Designing a Nanobody Against a Transcriptional Regulator from Herbaspirillum

The target is a transcriptional regulator from Herbaspirillum, possibly shown here as a single domain.

Target sequence: MTLIDYLNSVPMDRRAALAAYCETSFDYLRQIGYGNRPCSPLIAVCLERASQGLITRKDLFPNDWARLWPELDDKQD

Starting binder, a nanobody, numbered sequentially along the chain: QVQLQESGGGLVQAGGSLRLSCAASGSSIRNMMVGWYRQAPGKQREFVAISIDGKAAYAGSVKGRFTISRDNAKNTVYLQMNSLEPEDTAVYYCNVEIRLVNYWGQGTQVTVSA

The predicted pose of the binder on its target:
């Protein structure tokens, strides 16, 4: 599921809640989804938690997630 | 089956305070997204407050005046409303999201008189 698909699925009366939780605007979240704005680690954590894993930190930081969140790396023992 | 029951609404003078409660049954609210929404006559339901994992966020119109909290032992969500204004008059709904399913209470009326 893409970030844009997730954001479009959010009911209209819950969009302000999601944006406030992510400490941004809903439009900024859409711009991240379109690739026009960078995602921050804070927004990535908030999106993962609010979407209950439909959108993950790994999805939003495909090249950097292991360095940002070493605890998510399955190669750790 | 998850059920939510709001209480604590009523009539209050402007500048007053109320505390809303939302008792959940059928599932634990621990680690779940909980929230409060409100709907005034003729308006769309709007976000008031949410909380996940101890982090809370508020609508701009209530920030600094309202506080969401929860008591996991009582499986209950609260909304402390201070410095109430007539514009806060609405039916207030408790919401819990569990596995992406949203549950809503019946609502409790809050009326703030000038």
């Amino acid at each position: 599921m893409t970030l844009i698909d997730y954001l479009n699925s959010v009911p209209m009366d819950r969009r302000a809640a999601l944006a406030a939780y992510c400490e941004t605007s809903f439009d900024y979240l859409r711009q991240i989804g379109y690739g026009n704005r960078p995602c921050s680690p804070l927004i990535a954590v908030c999106l993962e938690r609010a979407s209950q894993g439909l959108i993950t930190r790994k999805d939003l930081f495909p090249n950097d997630w292991a360095r940002l969140w070493p605890e998510l790396d399955d190669k750790q023992d | 089956q998850v059920q939510l029951q709001e209480s604590g609404g009523g009539l209050v003078q402007a500048g007053g305070s109320l505390r809303l409660s939302c008792a959940a049954s059928g599932s634990s609210i621990r680690n779940m997204m909980v929230g409060w929404y409100r709907q005034a006559p003729g308006k769309q339901r709007e976000f008031v407050a949410i909380s996940i994992d101890g982090k809370a966020a508020y609508a701009g119109s209530v920030k600094g005046r309202f506080t969401i909290s929860r008591d996991n032992a009582k499986n209950t969500v609260y909304l402390q409303m201070n410095s109430l204004e007539p514009e806060d008059t609405a039916v207030y709904y408790c919401n819990v999201e569990i596995r992406l399913v949203n549950y809503w209470g019946q609502g409790t009326q809050v009326t703030v008189s000038a």

Both the structures and the effect of every sequence change are computed, the latter read from how a structure prediction model scores the interface; nothing here is measured.

Problem: Arg99 sits in CDR3, the binder's third variable loop, and its backbone hydrogen-bonds to the target's loop residue Gln52. The first variant carries one mutation, arginine 99 to lysine. Does swapping one positively charged side chain for another matter?

Solution: The variant ranks level with the starting design, which stays the current lead. Lys99 keeps the backbone hydrogen bond to Gln52, while the binder's Ala57 loses its packing on the target's Tyr21. The likely reason for so little change is that the bond at position 99 comes from the backbone, which both residues share.

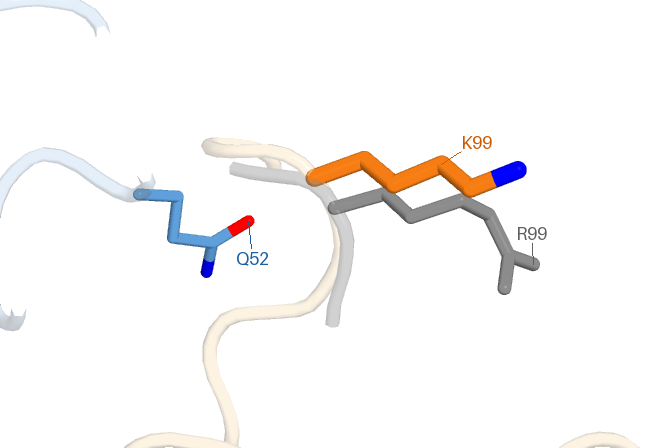
Arginine 99 to lysine beside the target's Gln52, with the old side chain in gray, the new one in orange and the target in blue. Each close-up shows one of several predicted models, with close polar atoms joined by dashes; a bond that most other predictions lack is treated as absent in the text.

Problem: Next door in CDR3, Leu100 packs on the target's Gln52 and Leu54. The mutation is leucine 100 to arginine, a greasy side chain exchanged for a long, charged one. What happens when it faces this mixed surface?

Solution: The computed binding neither rises nor falls, so the current lead is kept. Arg100 still packs on Leu54 and gains a hydrogen bond to the target's Ser9, but the contact with Gln52 goes. Elsewhere, Asp53 no longer packs on the target's Arg49, and Asn95 loses its hydrogen bond to Arg14. A new polar contact may be offsetting the lost ones.

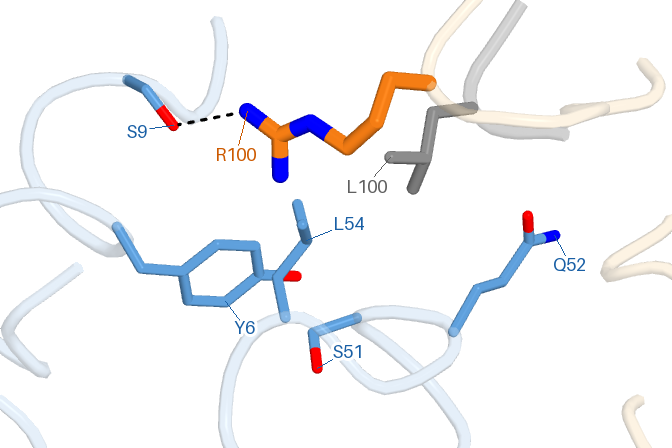
Leucine 100 to arginine, with the target's Tyr6, Ser9, Ser51, Gln52 and Leu54.

Problem: Three mutations now come together. Alanine 57 to aspartate is in CDR2, where Ala57 packs on the target's helix residues Ala20 and Tyr21. Isoleucine 98 to lysine is in CDR3, at a residue with no steady target contact. Arginine 99 to glycine removes the side chain whose backbone bonds to Gln52. Can the interface absorb all three?

Solution: It scores far below the current lead, which is unchanged. The model no longer settles on a trustworthy placement for the binder, so there are no new contacts to compare. One plausible contributor is Asp57, which sets a charge where a small, nonpolar residue had packed, but the three mutations cannot be separated.

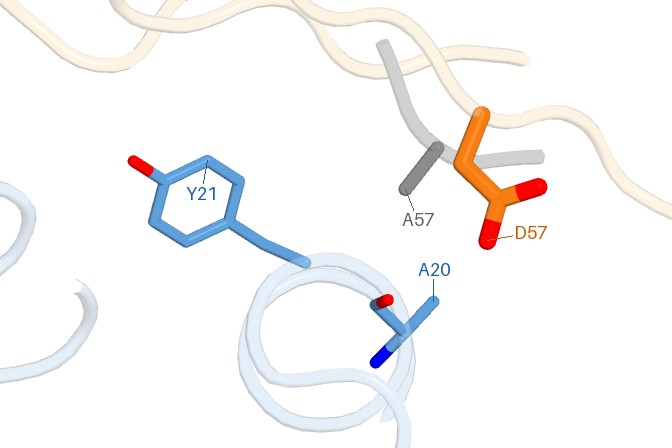
Alanine 57 to aspartate, with the target's Ala20 and Tyr21.

Problem: Back at position 99, whose backbone bonds to Gln52, the mutation is arginine 99 to leucine. This time the positive charge disappears altogether. Is the charge needed?

Solution: Predicted affinity holds steady, and the lead does not change. Leu99 preserves the backbone hydrogen bond to Gln52. Around it, Glu97 gains packing on the target's Arg14 and a backbone bond to Gln52, and Leu100 reaches Tyr6. These extra contacts bring no visible benefit. The charge at 99 seems dispensable here, probably because the shared backbone bond survives.

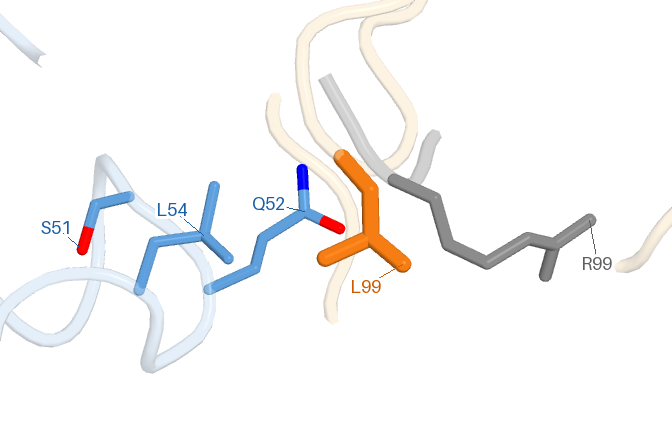
Arginine 99 to leucine, with the old binder laid onto the new pose, near the target's Ser51, Gln52 and Leu54.

Problem: Glu97, also in CDR3, forms a salt bridge with Arg14 on a target helix. The mutation is glutamate 97 to aspartate, which keeps the negative charge on a shorter side chain. Will the shorter acid do as well?

Solution: The variant ranks better and becomes the current lead, so Asp97 is carried forward. Yet the salt bridge to Arg14 is gone, replaced by a backbone hydrogen bond to Gln52. In CDR2, Ile52 gains a backbone bond to Tyr21 and packing on Gln52 but leaves Ala50; Lys55 bonds to Tyr21's backbone; and Asp53 loses its salt bridge with Arg49. With two salt bridges lost, the contacts do not plainly explain the improvement.

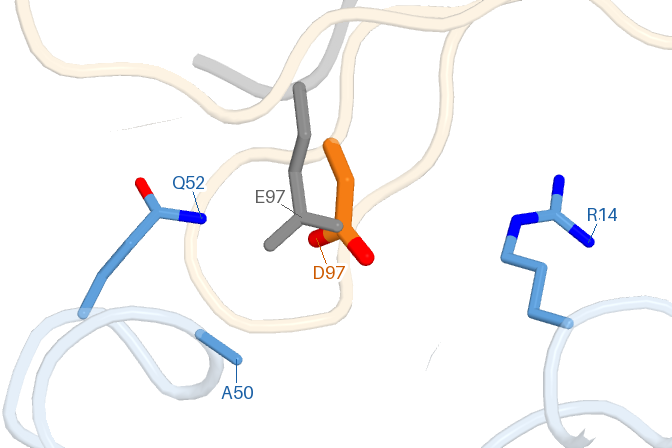
Glutamate 97 to aspartate, with the target's Arg14, Ala50 and Gln52.

Problem: Another trio follows. Isoleucine 50 to serine is in CDR2, where Ile50 packs on the target's Ala17 and Tyr21. Arginine 99 to threonine alters a side chain that now hydrogen-bonds to Gln52's backbone and packs on Gln52 and Leu54. Leucine 100 to tryptophan enlarges a residue resting on Tyr6, Ser9, Val10 and Leu54. How does the combination fare?

Solution: The modelled interaction becomes far weaker, and the lead with Asp97 stands. Again the binder has no reliable placement, so its contacts cannot be read. Ser50 offers a small, polar side chain where a greasy one was packing, which may be part of the trouble, though the blame cannot be divided among the three.

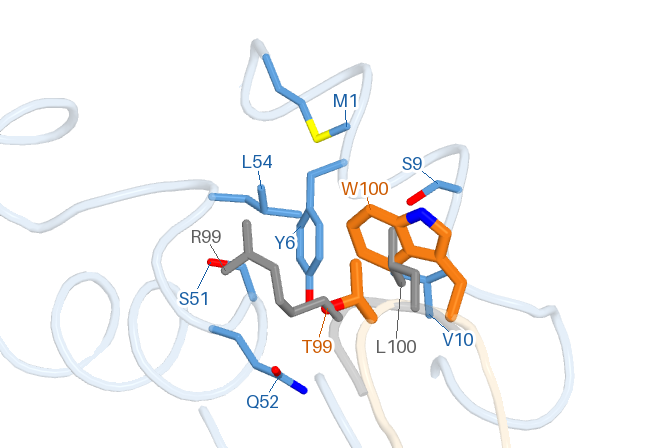
Leucine 100 to tryptophan and arginine 99 to threonine, with the target's Met1, Tyr6, Ser9, Val10, Ser51, Gln52 and Leu54.

Problem: Three CDR3 mutations arrive at once. Aspartate 97 to glutamate restores the original residue in place of one whose backbone bonds to Gln52. Isoleucine 98 to tyrosine changes a residue that only grazes Gln52. Asparagine 102 to tyrosine replaces a hydrogen bond partner of Arg14. Does the set help or hurt?

Solution: Computed binding goes up, and all three mutations join the current lead. Glu97 regains its salt bridge with Arg14 and keeps the backbone bond to Gln52. Tyr98 packs on Gln52, and Tyr102 packs on the target's Pro11 and Arg14. Asn31 and Arg99 also gain backbone bonds to Gln52, though Arg99 stops packing there. Larger aromatic side chains giving more contact is a reasonable inference, but the set does not show which mutation matters.

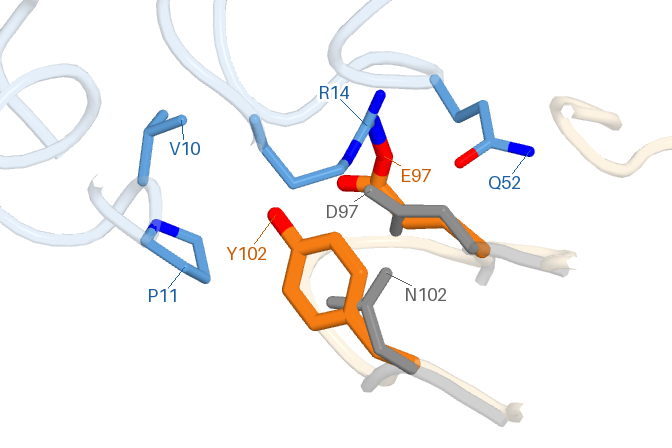
Aspartate 97 to glutamate and asparagine 102 to tyrosine, with the target's Val10, Pro11, Arg14 and Gln52.

Problem: The next variant changes CDR3 in three places. Arginine 99 to leucine affects a residue bonded to Gln52 through both backbone and side chain, and packed on Leu54. Leucine 100 to isoleucine reshapes a residue packed on Tyr6, Ser9, Val10 and Leu54. Tyrosine 102 to leucine removes a ring lying on Pro11 and Arg14. Can greasy, nonaromatic side chains fill in?

Solution: This one ranks worse, leaving the lead as it was. Leu99 holds its backbone bond and its packing on Leu54, but Ile100 has only faint contact with Ser9 and Leu54, and Leu102 touches Pro11 without Arg14. Asn31's bond to Gln52 and Tyr98's packing on it also vanish. The thinner overall contact probably counts against it, with no single mutation identified as the cause.

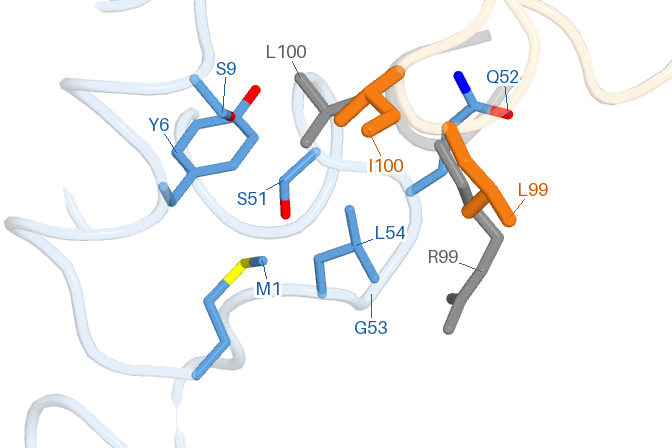
Arginine 99 to leucine and leucine 100 to isoleucine, with the target's Met1, Tyr6, Ser9, Ser51, Gln52, Gly53 and Leu54.

Problem: Arg99 bonds to Gln52 through both backbone and side chain and packs on Leu54. A single mutation, arginine 99 to glutamine, keeps a polar side chain but drops the charge. Is polarity enough?

Solution: The score is neither above nor below the lead's in any meaningful way, so Arg99 stays. Gln99 reproduces all three contacts at this position, and only Asn31's backbone bond to Gln52 is lost. An uncharged polar side chain can evidently make the same modelled contacts, which likely accounts for the tie.

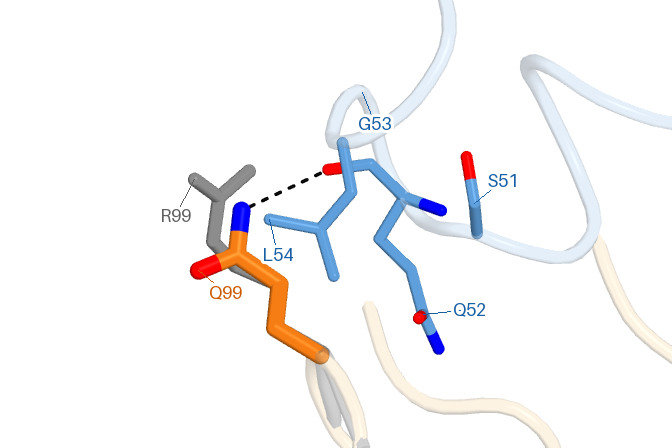
Arginine 99 to glutamine, with the target's Ser51, Gln52, Gly53 and Leu54.

Problem: Attention moves to CDR1, where Met33 packs on Ala50 in a target helix. The mutation is methionine 33 to isoleucine, trading a flexible greasy side chain for a branched one. Does the exchange pay?

Solution: Predicted affinity rises, and Ile33 enters the current lead. It packs on Gln52 as well as Ala50. Nearby, Tyr37 now packs on Asp13, Ile50 on Arg14 and Ile52 on Arg49, while Ile50 leaves Tyr21 and Ile52 loses its contacts with Gln52 and its backbone bond to Tyr21. A nonpolar side chain still suits Ala50, and the added contact may help, although the neighbors' gains and losses blur the explanation.

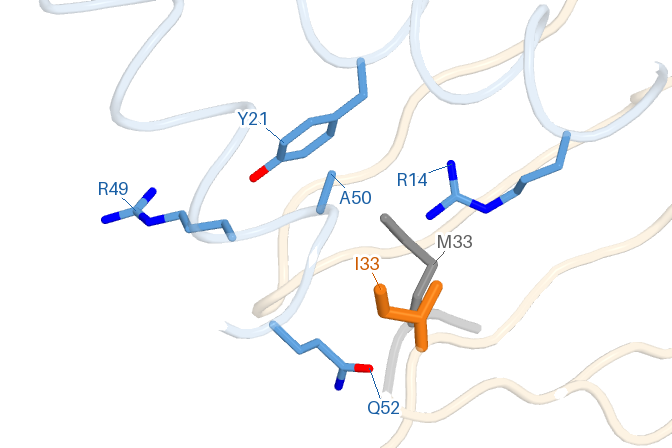
Methionine 33 to isoleucine, with the target's Arg14, Tyr21, Arg49, Ala50 and Gln52.

Problem: Isoleucine 52 to lysine puts a positive charge in CDR2, where Ile52 packs on Tyr21, Arg49 and Ala50. Alongside it come arginine 99 to lysine, at the residue bonded to Gln52 and packed on Leu54, and tyrosine 102 to asparagine, which removes the ring on Pro11 and Arg14. What does the model make of this variant?

Solution: It falls far below the current lead, which keeps its sequence. No dependable pose emerges, so the new contacts are unknown. Lys52 would bring a positive charge close to the target's positive Arg49 and give up a greasy side chain, a plausible source of harm, but its two companions prevent a firm verdict.

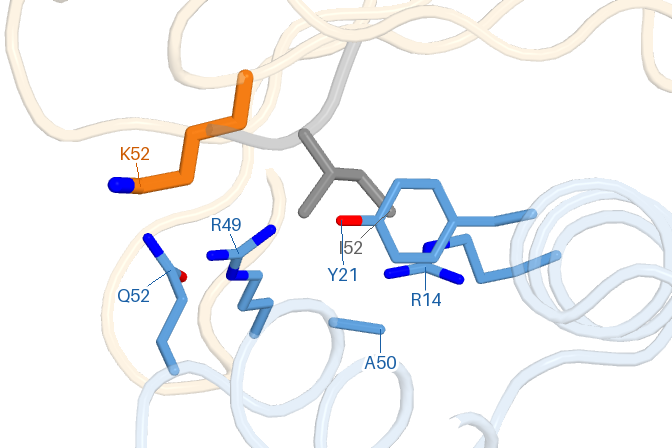
Isoleucine 52 to lysine, with the variant laid onto the earlier design's pose, near the target's Arg14, Tyr21, Arg49, Ala50 and Gln52.

Problem: Here every replacement is nonpolar. Isoleucine 33 to phenylalanine alters the CDR1 residue on Ala50 and Gln52. Isoleucine 50 to valine trims the CDR2 residue on Arg14 and Ala17. Arginine 99 to isoleucine replaces the CDR3 residue bonded to Gln52 and packed on Leu54. Is being greasy sufficient?

Solution: The modelled interaction gets weaker, and none of the three is adopted. Phe33 packs on Tyr21 and Ala50 but not Gln52, Val50 keeps only Ala17, and Ile99 keeps only Leu54. Ile52 and Tyr37 pick up hydrogen bonds, to Tyr21 and Arg14, while Asn31 loses its bond to Gln52. Side chain size may matter as well as greasiness, but the mutations are not separated.

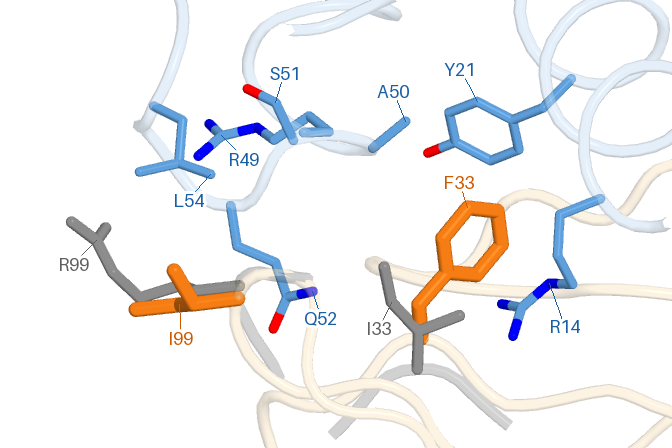
Isoleucine 33 to phenylalanine and arginine 99 to isoleucine, with the target's Arg14, Tyr21, Arg49, Ala50, Ser51, Gln52 and Leu54.

Problem: Tyr98 in CDR3 packs on Gln52. The mutation is tyrosine 98 to phenylalanine, which removes the hydroxyl group and leaves the ring. Does that hydroxyl do any work?

Solution: Nothing much changes in the ranking, and Tyr98 is retained. Phe98 packs on Gln52 just as tyrosine does. The hydroxyl appears unnecessary in the model, presumably because the contact relies on the ring.

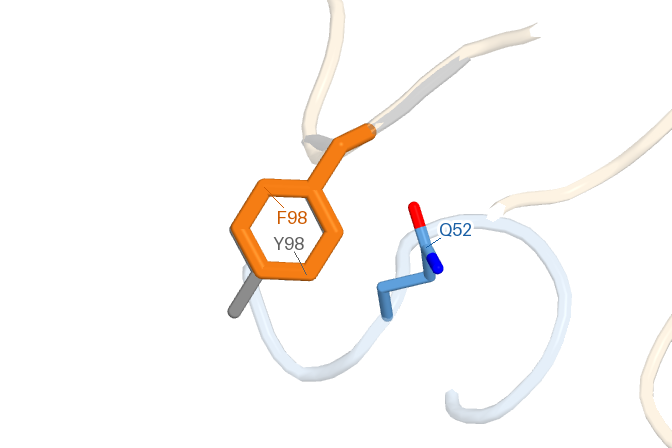
Tyrosine 98 to phenylalanine, with the target's Gln52.

Problem: Two CDR2 mutations pair with one in CDR3. Isoleucine 52 to valine shortens the residue on Tyr21, Arg49 and Ala50. Lysine 55 to glycine removes a side chain that packs on Tyr21 and forms a salt bridge with Glu23. Arginine 99 to serine shrinks the residue bonded to Gln52 and packed on Leu54. How much can be trimmed away?

Solution: The variant scores below the current lead, which carries on unaltered. Val52 loses Ala50, Gly55 scarcely meets Tyr21 and has no charge to offer Glu23, and Ser99 retains only its backbone bond to Gln52. Leu100 also stops packing on Ser9. Losing a salt bridge along with several packing contacts is a likely reason, shared among the three mutations.

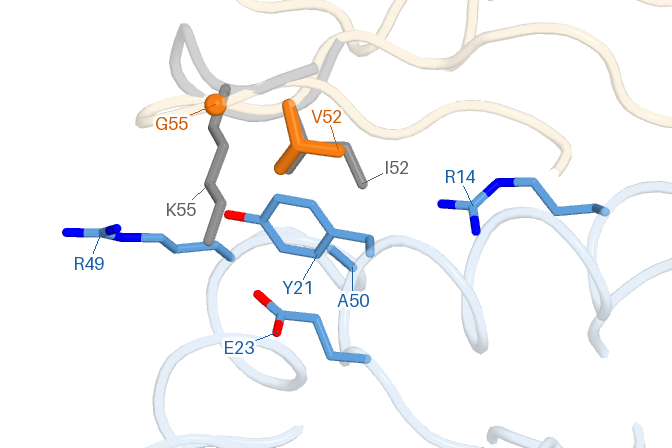
Isoleucine 52 to valine and lysine 55 to glycine, with the target's Arg14, Tyr21, Glu23, Arg49 and Ala50.

Problem: Arginine 99 to lysine returns, now as a single mutation in the current lead. Here Arg99 bonds to Gln52 through backbone and side chain and packs on Leu54, more than it did in the starting design. Does the richer setting make arginine harder to replace?

Solution: Once more the two come out even, and Arg99 remains. Lys99 loses the side chain's hydrogen bond but keeps the backbone one, packing on both Gln52 and Leu54. The retained contacts probably compensate for the missing bond.

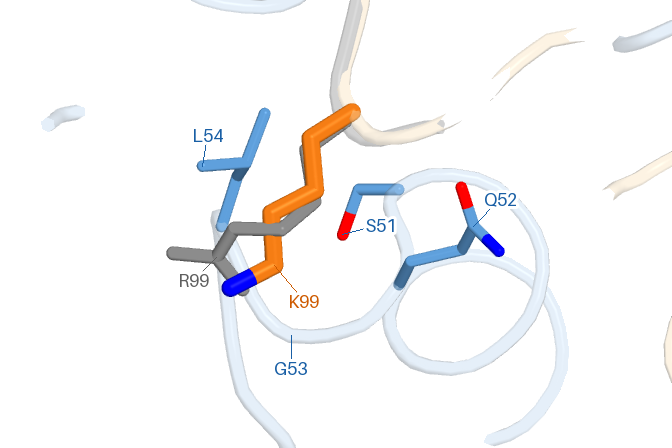
Arginine 99 to lysine in the current lead, with the target's Ser51, Gln52, Gly53 and Leu54.

Problem: The same residue, with the same bonds to Gln52 and packing on Leu54, now changes from arginine 99 to isoleucine by itself. Can a branched, uncharged side chain stand in?

Solution: Computed binding stays flat, so the lead is unaltered. Ile99 keeps the backbone bond and packs on Gln52 and Leu54. Ile52 gains a backbone bond to Tyr21, while Tyr98 leaves Gln52 and Leu100 leaves Ser9. Greasy packing seems able to replace the side chain's polar contact. It also makes Ile99 an unlikely sole cause of the weaker result seen when it accompanied Phe33 and Val50.

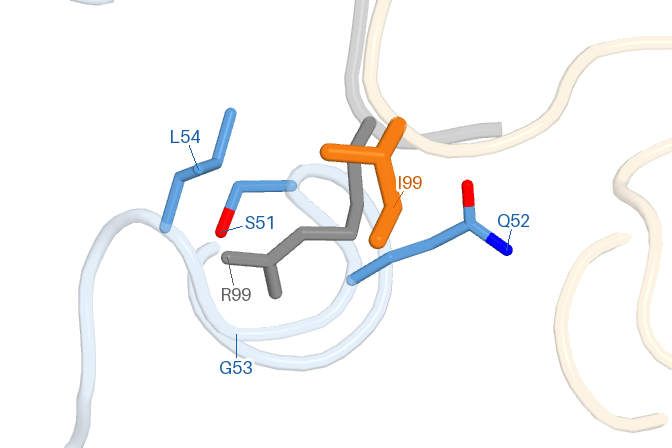
Arginine 99 to isoleucine, with the target's Ser51, Gln52, Gly53 and Leu54.

Problem: Tyr98 packs on Gln52, and the mutation is tyrosine 98 to valine. The whole ring goes, leaving a small greasy side chain. Is the ring itself important?

Solution: The variant is on a par with the current lead, and Tyr98 is kept. Val98 makes only marginal contact with Gln52. Since neither the ring nor its packing makes a visible difference here, this contact probably contributes little to the prediction.

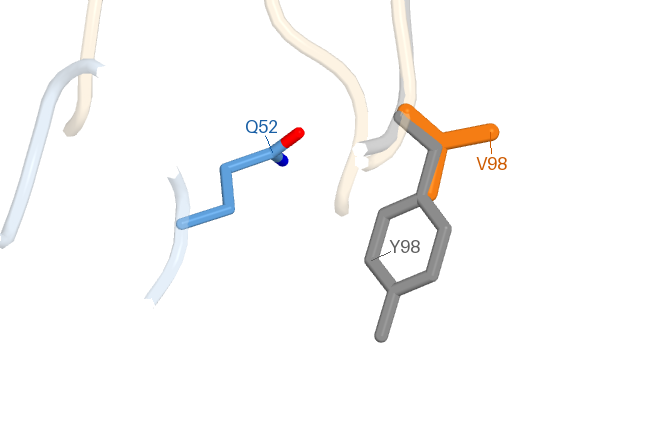
Tyrosine 98 to valine, with the target's Gln52.

The overall best is therefore the lead that took in Ile33. It differs from the start by methionine 33 to isoleucine, isoleucine 98 to tyrosine and asparagine 102 to tyrosine, with glutamate back at 97. It ranks far better than the starting design, and its modelled interface is confident.

Best design: QVQLQESGGGLVQAGGSLRLSCAASGSSIRNMIVGWYRQAPGKQREFVAISIDGKAAYAGSVKGRFTISRDNAKNTVYLQMNSLEPEDTAVYYCNVEYRLVYYWGQGTQVTVSA

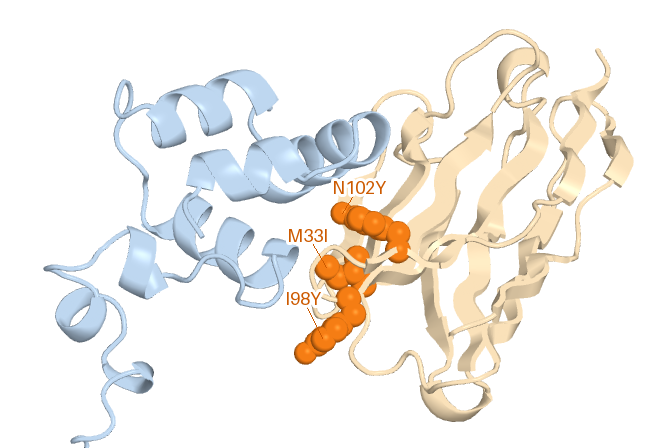
The whole final complex, with the target in pale blue, the binder in pale orange, and the side chains that differ from the start as orange spheres.

What does this target want from a binder? The predictions favor greasy side chains over its helices. Ile33 and Ile52 meet Ala50, Ile50 meets Ala17, and the small Ala57 fits against Ala20 and Tyr21. Phe47, a framework residue, covers Ala16, Ala17 and Ala20, though it is never varied. Of these, only isoleucine at 33 is supported by a mutation made alone. Serine at 50, lysine at 52 and aspartate at 57 all appear in variants that fare far worse, so polar or charged residues there look risky, though not individually proven so.

Around that greasy center, opposite charges pair up: Lys55 with Glu23, Glu97 with Arg14, and the untested Arg45 with Asp13 and Asp53 with Arg49. Removing Lys55 coincides with a weaker result, but in company. An acid suits position 97, although whether glutamate or aspartate is better seems to depend on its surroundings.

In CDR3, tyrosine at 102 is favored for its contacts with Pro11 and Arg14, with the caution that it is only ever tested in combinations. Leu100 is a sound choice over Tyr6, Ser9 and Leu54: arginine merely equals it in the starting design, and isoleucine and tryptophan appear only in weaker combinations. Positions 98 and 99 are forgiving. Phenylalanine or valine matches tyrosine at 98, and lysine, leucine, glutamine or isoleucine alone matches arginine at 99, each keeping the backbone bond to Gln52. Effort is better spent elsewhere, and the greasy contacts and charge pairs are best left intact while other positions are explored.